Researcher: The target is UPF0305 protein MmarC6_0221 from Methanococcus maripaludis: MKSRNFFSKLKEESYDVGIFDLMNAKVYLEKDLTYLPEDYKKGYLEDFFTFFPEVLREIKNKTEEEIEDFEINEEEIKKVDSRICSMGSIGASRDSYEKLVKTVINYLIFINKRPLHALTTRFPGGKQIIEKNGNYYCPIKNAQSNELSICEFCICKDLNEL

The starting binder is a nanobody, numbered sequentially rather than by an antibody scheme: EVQLVESGGGLVQPGGSLRLSCAASGFTIKDYHMSWVRQAPGKGLEWIGRIGFTGIVFYNPSLQSLVTISRDNSKNTLYLQMNSLRAEDTATYYCARISDDDGEYDYWGQGTTVTVSS

Predicted starting complex, target first:
Amino acid sequence: MKSRNFFSKLKEESYDVGIFDLMNAKVYLEKDLTYLPEDYKKGYLEDFFTFFPEVLREIKNKTEEEIEDFEINEEEIKKVDSRICSMGSIGASRDSYEKLVKTVINYLIFINKRPLHALTTRFPGGKQIIEKNGNYYCPIKNAQSNELSICEFCICKDLNEL
Amino acid sequence: EVQLVESGGGLVQPGGSLRLSCAASGFTIKDYHMSWVRQAPGKGLEWIGRIGFTGIVFYNPSLQSLVTISRDNSKNTLYLQMNSLRAEDTATYYCARISDDDGEYDYWGQGTTVTVSS
Repeated sequence: MKSRNFFSKLKEESYDVGIFDLMNAKVYLEKDLTYLPEDYKKGYLEDFFTFFPEVLREIKNKTEEEIEDFEINEEEIKKVDSRICSMGSIGASRDSYEKLVKTVINYLIFINKRPLHALTTRFPGGKQIIEKNGNYYCPIKNAQSNELSICEFCICKDLNEL
Repeated sequence: EVQLVESGGGLVQPGGSLRLSCAASGFTIKDYHMSWVRQAPGKGLEWIGRIGFTGIVFYNPSLQSLVTISRDNSKNTLYLQMNSLRAEDTATYYCARISDDDGEYDYWGQGTTVTVSS
């Protein structure tokens, strides 16, 4: 699939993610983080709901001409979508979270080729993503590598490879 | 009936790896927060980590580099991958479901025993 064609699809989808979807996505993510340490939960929510809406706005405002022309493996897109769709729970809040994440994650992985977290995100132990020599290194890369994880498709390498 | 059945335990040499399974029945595993917990002989319970609806895992910081929690929704099964095992990892390993109501564990498996010996 051509990168610009896929971006056009993501841009169209981005207009279907409105303010009520962002509010509902927050409800869903808050529920998923229930019973975790309060400092972790608060930090995660603040980082997520700063970064993801900012990327969503970027998608809405960027033109197809600004996208580099290249081929995307459609099987990789299907894998990413399948993992996002495998999230648990049901209801409007889940559906809003799924729309937001599907649009933003596909853009970051396949179009923009950028980490799935802000570079300012603080992980447990005060660690952050490190950018060095044109590569990104993530402190949680292997800790989240499983059949449900999007980390496999993230451009980041394991921080321990540094 | 809600049931959790752990498997994959056994004898392993130091430095080895092991993957434990927790087969769930009577509920859809992706719709609950699930945890792995272990108990070494003569010790208390030690929490290993928790996986949520989204697949976000939060680990005990002291174990984070040694373990990986995952879930296979098609098999309704939770996994614990353990690497670079040491004698101190000898324990009975349990999976547990976190209640929607109060955040307490409402169902536990019977456990699977891992013995790490030279």

Where do they meet?

Modeller: The binder's CDR2 lies against helices bearing the target's Tyr28, Asp32 and Tyr40. CDR1 reaches the target loop around Gly88, CDR3 meets target Tyr35, and the framework rests near target Asn146. Every structure and outcome here is a computed prediction, untested by experiment.

Researcher: Each round builds on the best design so far, the incumbent. Do K30R, V57I and D100G make a better or worse predicted binder?

Modeller: Neither; it stays comparable. In CDR1, Arg30 keeps lysine's contact with target Gly88 and adds a hydrogen bond to the target's Ser86 backbone. CDR2's Ile57 trades a backbone hydrogen bond with target Gln144 for packing, while CDR3's Gly100 loses the bond to target Tyr35. Gains and losses may cancel. The starting design stays.

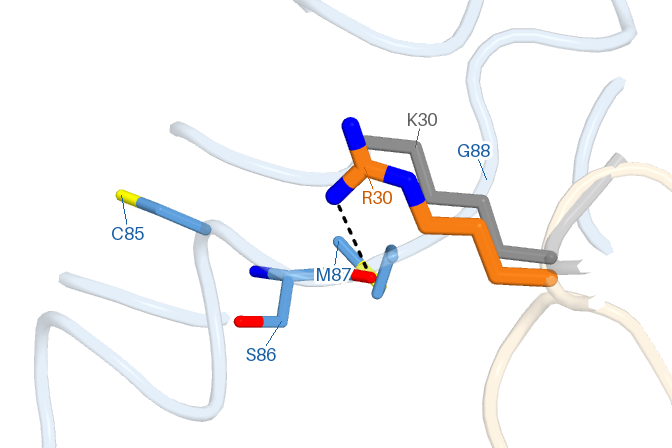
K30R beside target Ser86 and Gly88, with the old side chain gray, the new one orange and target residues blue. Dashes in these pictures mark polar contacts in a single prediction; the text goes by what most predictions agree on, which may be fewer bonds.

Researcher: Does K30R alone raise, lower or preserve predicted binding?

Modeller: It preserves it. Arginine again reaches the target's Ser86 backbone, but contacts shift elsewhere, with binder Thr54 leaving target Tyr97. The extra hydrogen bond brings no net benefit, and the substitution is dropped.

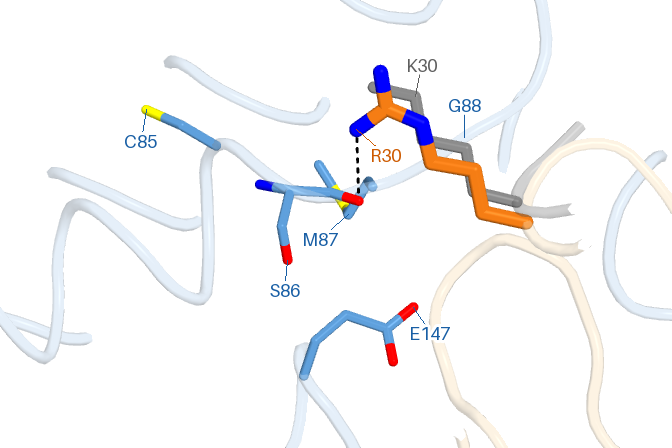
K30R with target Cys85 through Gly88 and Glu147.

Researcher: Is modelled binding gained or reduced with K30R, V57T and F58Y?

Modeller: Gained. Arg30 now bonds to the target's Met87 backbone, though near the like-charged target Arg94. Thr57 loses valine's backbone bond to target Gln144, and CDR2's Tyr58 covers target Leu36, Pro37 and Tyr40 as phenylalanine does. Elsewhere, binder Arg50 gains a salt bridge to target Asp32, and binder Asp31 a hydrogen bond to target Ser89. These polar contacts may explain the gain, but no single substitution can take credit. All three carry forward.

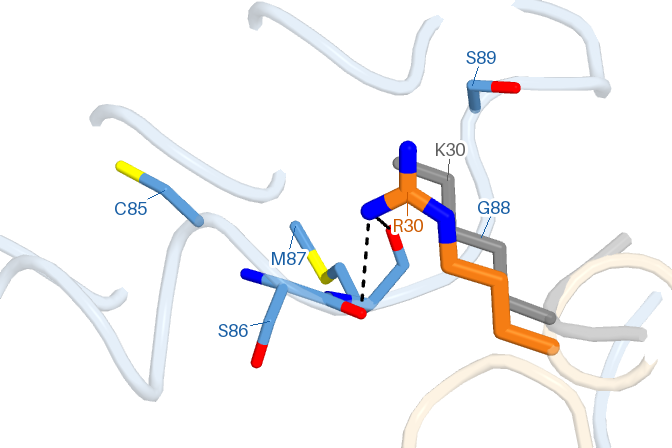
K30R with target Cys85 through Ser89.

Researcher: Any predicted binding penalty from I29F, D100E and D102S?

Modeller: None; it's a slight bonus. CDR1 position 29 has no lasting target contact with either side chain, and CDR3 positions 100 and 102 only graze target Tyr35 before and after. Binder Phe53 and Thr54 gain packing on target Ile90 and Met87 respectively, while binder Arg50 loses its salt bridge. Any benefit seems indirect. This becomes the incumbent.

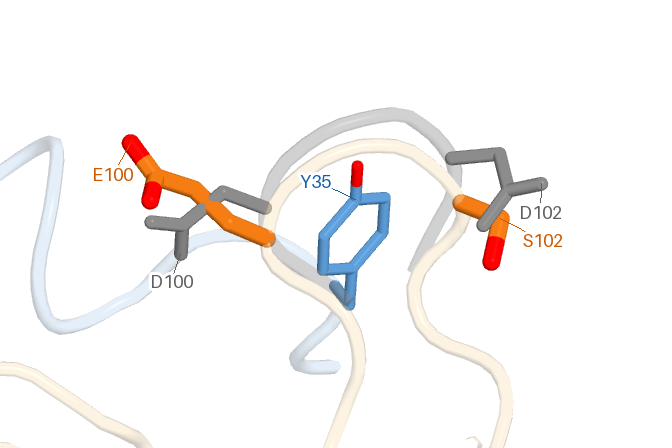
D100E and D102S with target Tyr35.

Researcher: Up, down or flat: computed binding after G52R, Y58V and G103L?

Modeller: Far down, with no reliable pose to inspect. In the incumbent, CDR2's Gly52 sits just beside target Asp32, and CDR3's Gly103 beside target Tyr35. Large side chains may not fit there, and valine probably cannot cover the patch under binder Tyr58. These causes cannot be separated, and the incumbent stands.

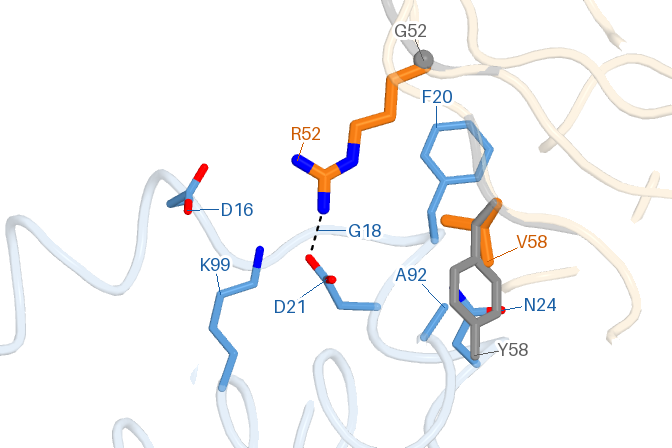
G52R and Y58V, with the old binder overlaid on the new pose and target Asp16, Phe20 and Asp21 drawn.

Researcher: Do G52Y, T54R and S99M reduce the expected affinity?

Modeller: Yes, greatly, and the binder's placement becomes uncertain. The incumbent's Thr54, in CDR2, hydrogen-bonds to target Asp32 through both side chain and backbone, nestled among target Tyr28, Met87 and Tyr97. Arginine could be too long for that space despite its complementary charge. Binder position 52 also gains bulk, as does CDR3 position 99, which only skims target Tyr35. None is kept.

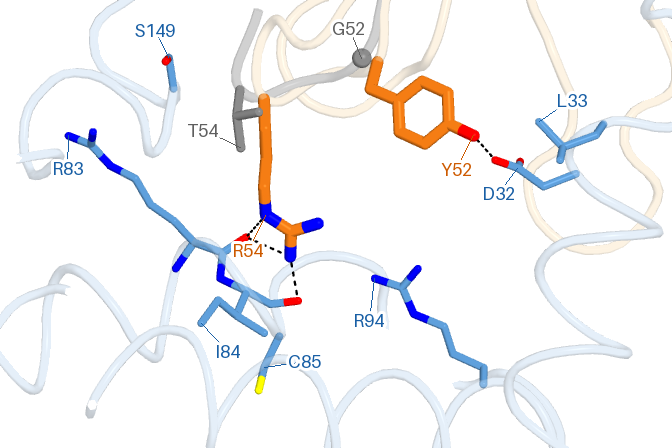
T54R and G52Y, with the old binder overlaid on the new pose and target Asp32, Leu33 and Arg94 drawn.

Researcher: Does Y32R give a better or worse predicted binder?

Modeller: A better one. Neither tyrosine nor arginine at this CDR1 position touches the target consistently, so direct contacts don't explain it. Elsewhere, binder Ile51 and Gly55 engage target Asn146, and binder Thr57 gains a hydrogen bond to target Gln144. The substitution may alter how the loops settle. Arg32 joins the incumbent.

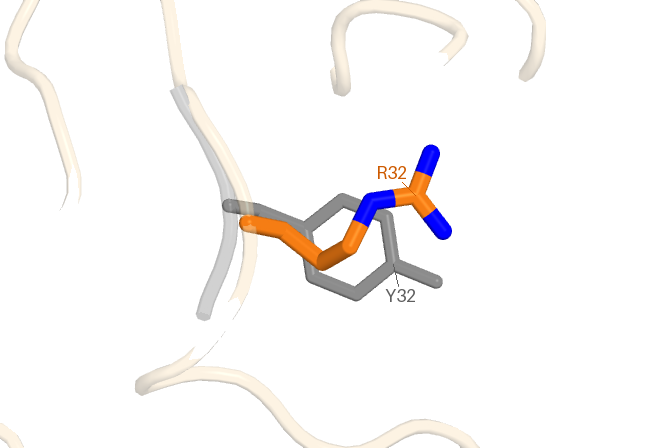
Y32R, with no target residue near enough to draw.

Researcher: Do R50I, G55Q and T57N raise, lower or preserve modelled binding?

Modeller: They preserve it. All lie in CDR2. Ile50 gives up arginine's contacts with target Asp32 and Leu36 and leans on target Tyr35. Gln55 loses the backbone bond to target Asn146, while Asn57 still hydrogen-bonds to target Gln144. A new salt bridge from framework Arg19 to target Glu147 may compensate. The incumbent stays.

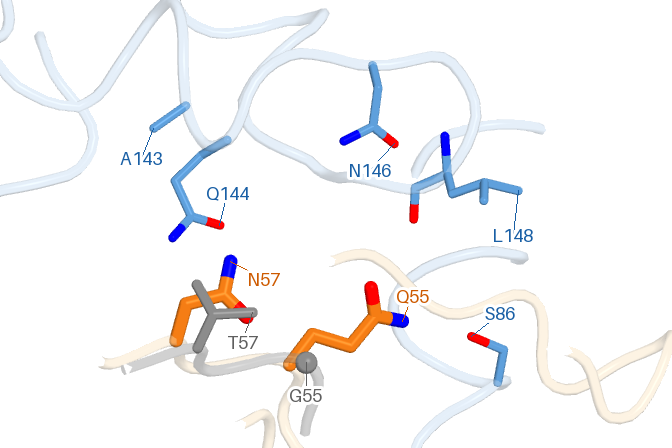
T57N and G55Q with target Ala143, Gln144 and Asn146.

Researcher: Is predicted binding gained or reduced with I56L, T57I and Y58F?

Modeller: Neither; it's about unchanged. In CDR2, Leu56 fills isoleucine's place against target Leu33 and Tyr44, and Phe58 keeps tyrosine's packing partners, suggesting the ring matters more than its hydroxyl. Ile57 loses threonine's side-chain hydrogen bonds but packs against target Gln144. Nothing carries forward.

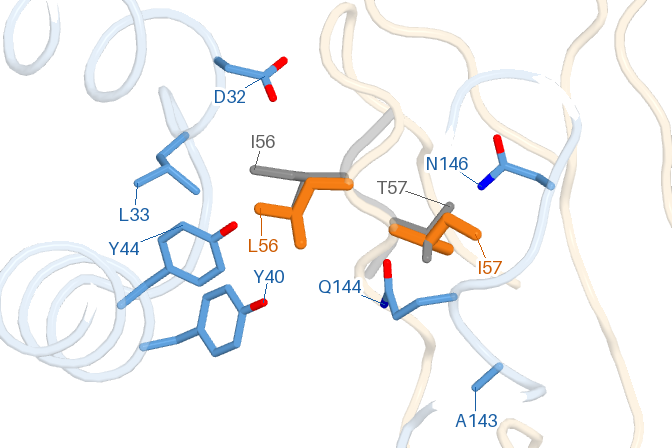
I56L and T57I with target Leu33, Tyr44 and Gln144.

Researcher: Any computed binding penalty from H33K, T54A and E100F?

Modeller: Yes, a large one, and no dependable pose emerges. The incumbent's His33, in CDR1, and Thr54 both hydrogen-bond to target Asp32. Alanine lacks the hydroxyl, and flexible lysine may not reproduce histidine's geometry. Binder Glu100 bonds to target Tyr35 through its backbone, so phenylalanine's effect is harder to judge. Disruption around target Asp32 is plausible but not isolated. The incumbent holds.

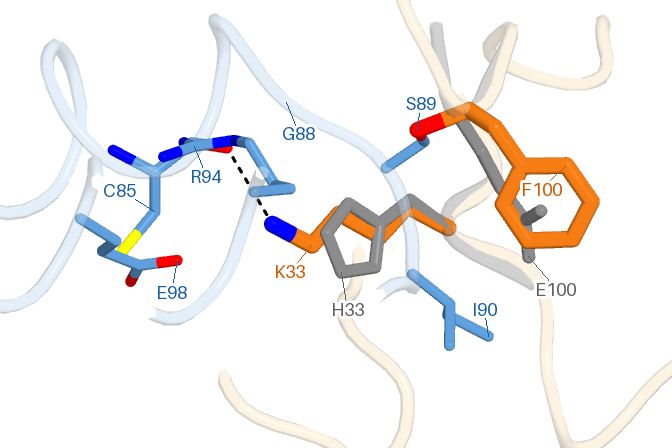
H33K and E100F, with the old binder overlaid on the new pose and target Gly88, Ile90 and Arg94 drawn.

Researcher: Up, down or flat: predicted binding after R30K, H33F and T57L?

Modeller: Flat. Lys30 exchanges arginine's bonds to the target backbone for one to target Ser89. Phe33 loses histidine's hydrogen bonds but lies against target Asp32, Thr34 and Tyr35, so ring packing may stand in for them. Leu57 drops the bonds to target Ala143 and Gln144, and its backbone finds target Tyr40. The incumbent remains.

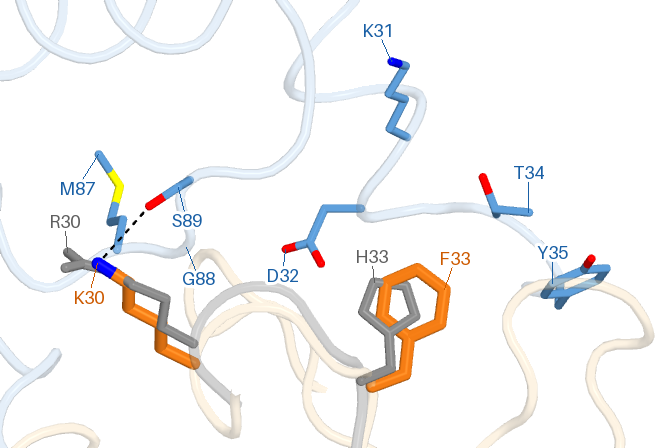
R30K and H33F with target Asp32, Tyr35, Gly88 and Ser89.

Researcher: Does F53I reduce the expected affinity?

Modeller: Yes, it reduces it. CDR2's Phe53 spans target Tyr28, Lys31 and Asp32 on the helix and Gly88 and Ile90 on the loop. Isoleucine keeps the backbone hydrogen bonds but packs only against target Tyr28 and Asp32. The broad ring apparently bridges the two surfaces better than a short, branched chain. Some contacts with target Gln144 and Asn146 also go. Phe53 stays.

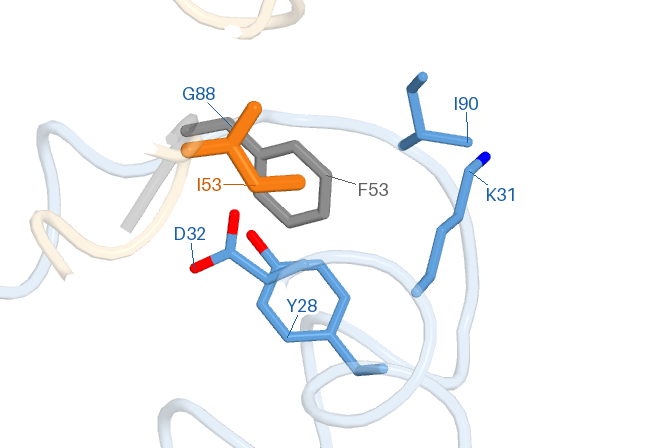
F53I with target Tyr28, Lys31, Asp32, Gly88 and Ile90.

Researcher: Do H33F, I56F and Y58I make a better or worse predicted binder?

Modeller: A far worse one, which cannot be placed with confidence. H33F is tolerated in an earlier combination, so suspicion falls on the others. Phe56 may crowd target Leu33 and Tyr44, where isoleucine and leucine fit, and Ile58 removes the ring lying over target Leu36, Pro37 and Tyr40. All three are discarded.

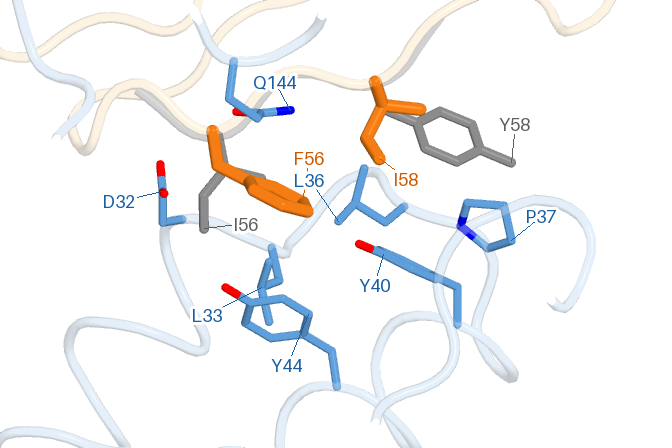
I56F and Y58I with target Leu33, Leu36, Pro37, Tyr40 and Tyr44.

Researcher: Do R50W, G52K and Y58L raise, lower or preserve computed binding?

Modeller: They lower it sharply, leaving no trustworthy pose. Bulky tryptophan replaces an arginine that contacts target Asp32 and Leu36, binder position 52 gains a long side chain beside target Asp32, and position 58 loses its ring. Crowding and lost packing could both contribute. The incumbent is unchanged.

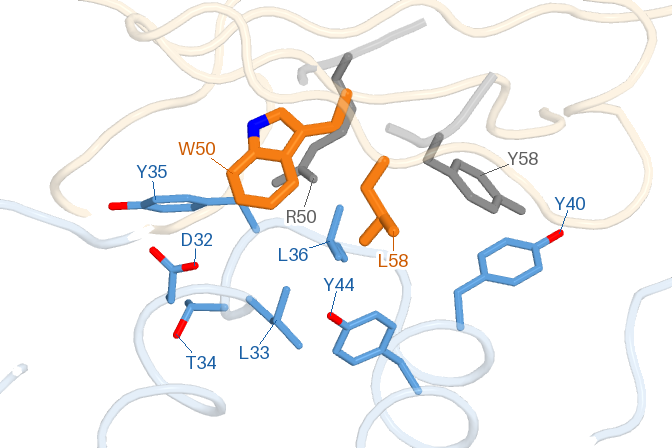
Y58L and R50W with target Asp32, Tyr35, Leu36 and Tyr40.

Researcher: Is modelled binding gained or reduced with S102D, E104G and Y105M?

Modeller: Neither; it's about the same. In CDR3, Asp102 keeps serine's bond to target Tyr35, which uses the binder's backbone and so may be indifferent to the side chain. Binder positions 104 and 105 make no persistent target contact either way. The incumbent is retained.

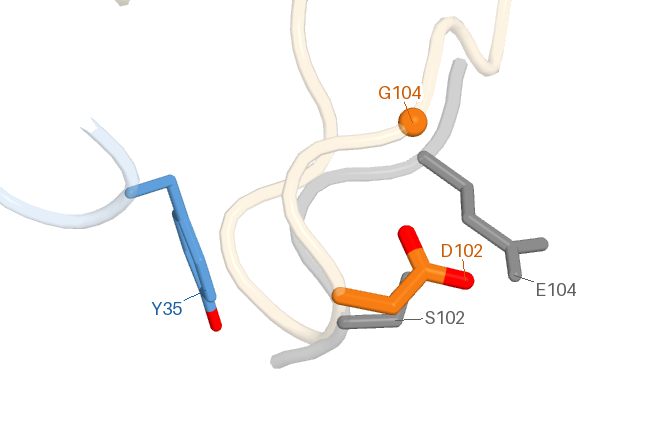
S102D and E104G with target Tyr35.

Researcher: Any predicted binding penalty from D31F, F53H and E100V?

Modeller: Yes, a heavy one, and the pose is too uncertain to read. In CDR1, phenylalanine cannot make Asp31's side-chain hydrogen bonds to target Ser89. Histidine offers a smaller, more polar ring than binder Phe53, and Val100 might disturb the backbone contact with target Tyr35. Their separate shares are unknown, and none is adopted.

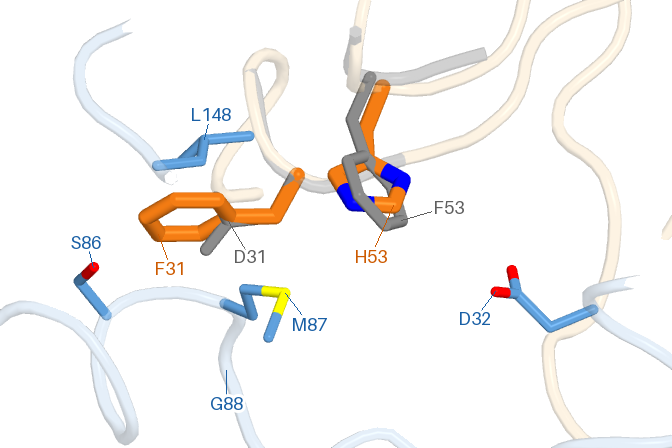
F53H and D31F, with the old binder overlaid on the new pose and target Asp32, Met87 and Gly88 drawn.

Researcher: Which design is best overall?

Modeller: The one carrying I29F, K30R, Y32R, V57T, F58Y, D100E and D102S. It is predicted to be far better than the start, with moderate confidence in its interface: EVQLVESGGGLVQPGGSLRLSCAASGFTFRDRHMSWVRQAPGKGLEWIGRIGFTGITYYNPSLQSLVTISRDNSKNTLYLQMNSLRAEDTATYYCARISEDSGEYDYWGQGTTVTVSS

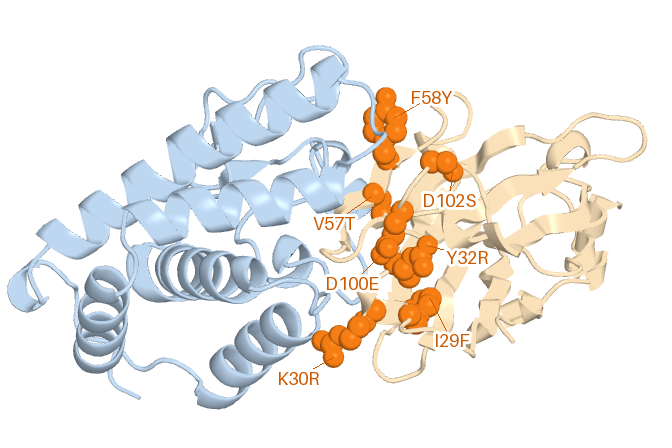
The whole final complex, with the target pale blue, the binder pale orange and side chains that differ from the start as orange spheres.

Researcher: What does this target want from a binder?

Modeller: The predictions favor an interface carried by CDR2 around target Asp32. The clearest evidence is for phenylalanine at binder position 53, bridging helix and loop. Combined substitutions suggest glycine at 52, a small hydrogen-bonding threonine at 54, isoleucine or leucine at 56, and phenylalanine or tyrosine at 58.

In CDR1, they favor Arg32, apparently indirectly, and are consistent with arginine or lysine at 30, a hydrogen-bonding aspartate at 31, and histidine or phenylalanine at 33. Binder position 57 accepts varied side chains, and CDR3, which meets target Tyr35 through its backbone, tolerates several changes. The predictions argue against adding bulk at binder positions 52, 54 or 56, removing the Thr54 hydroxyl, or giving up the aromatic rings at 53 and 58.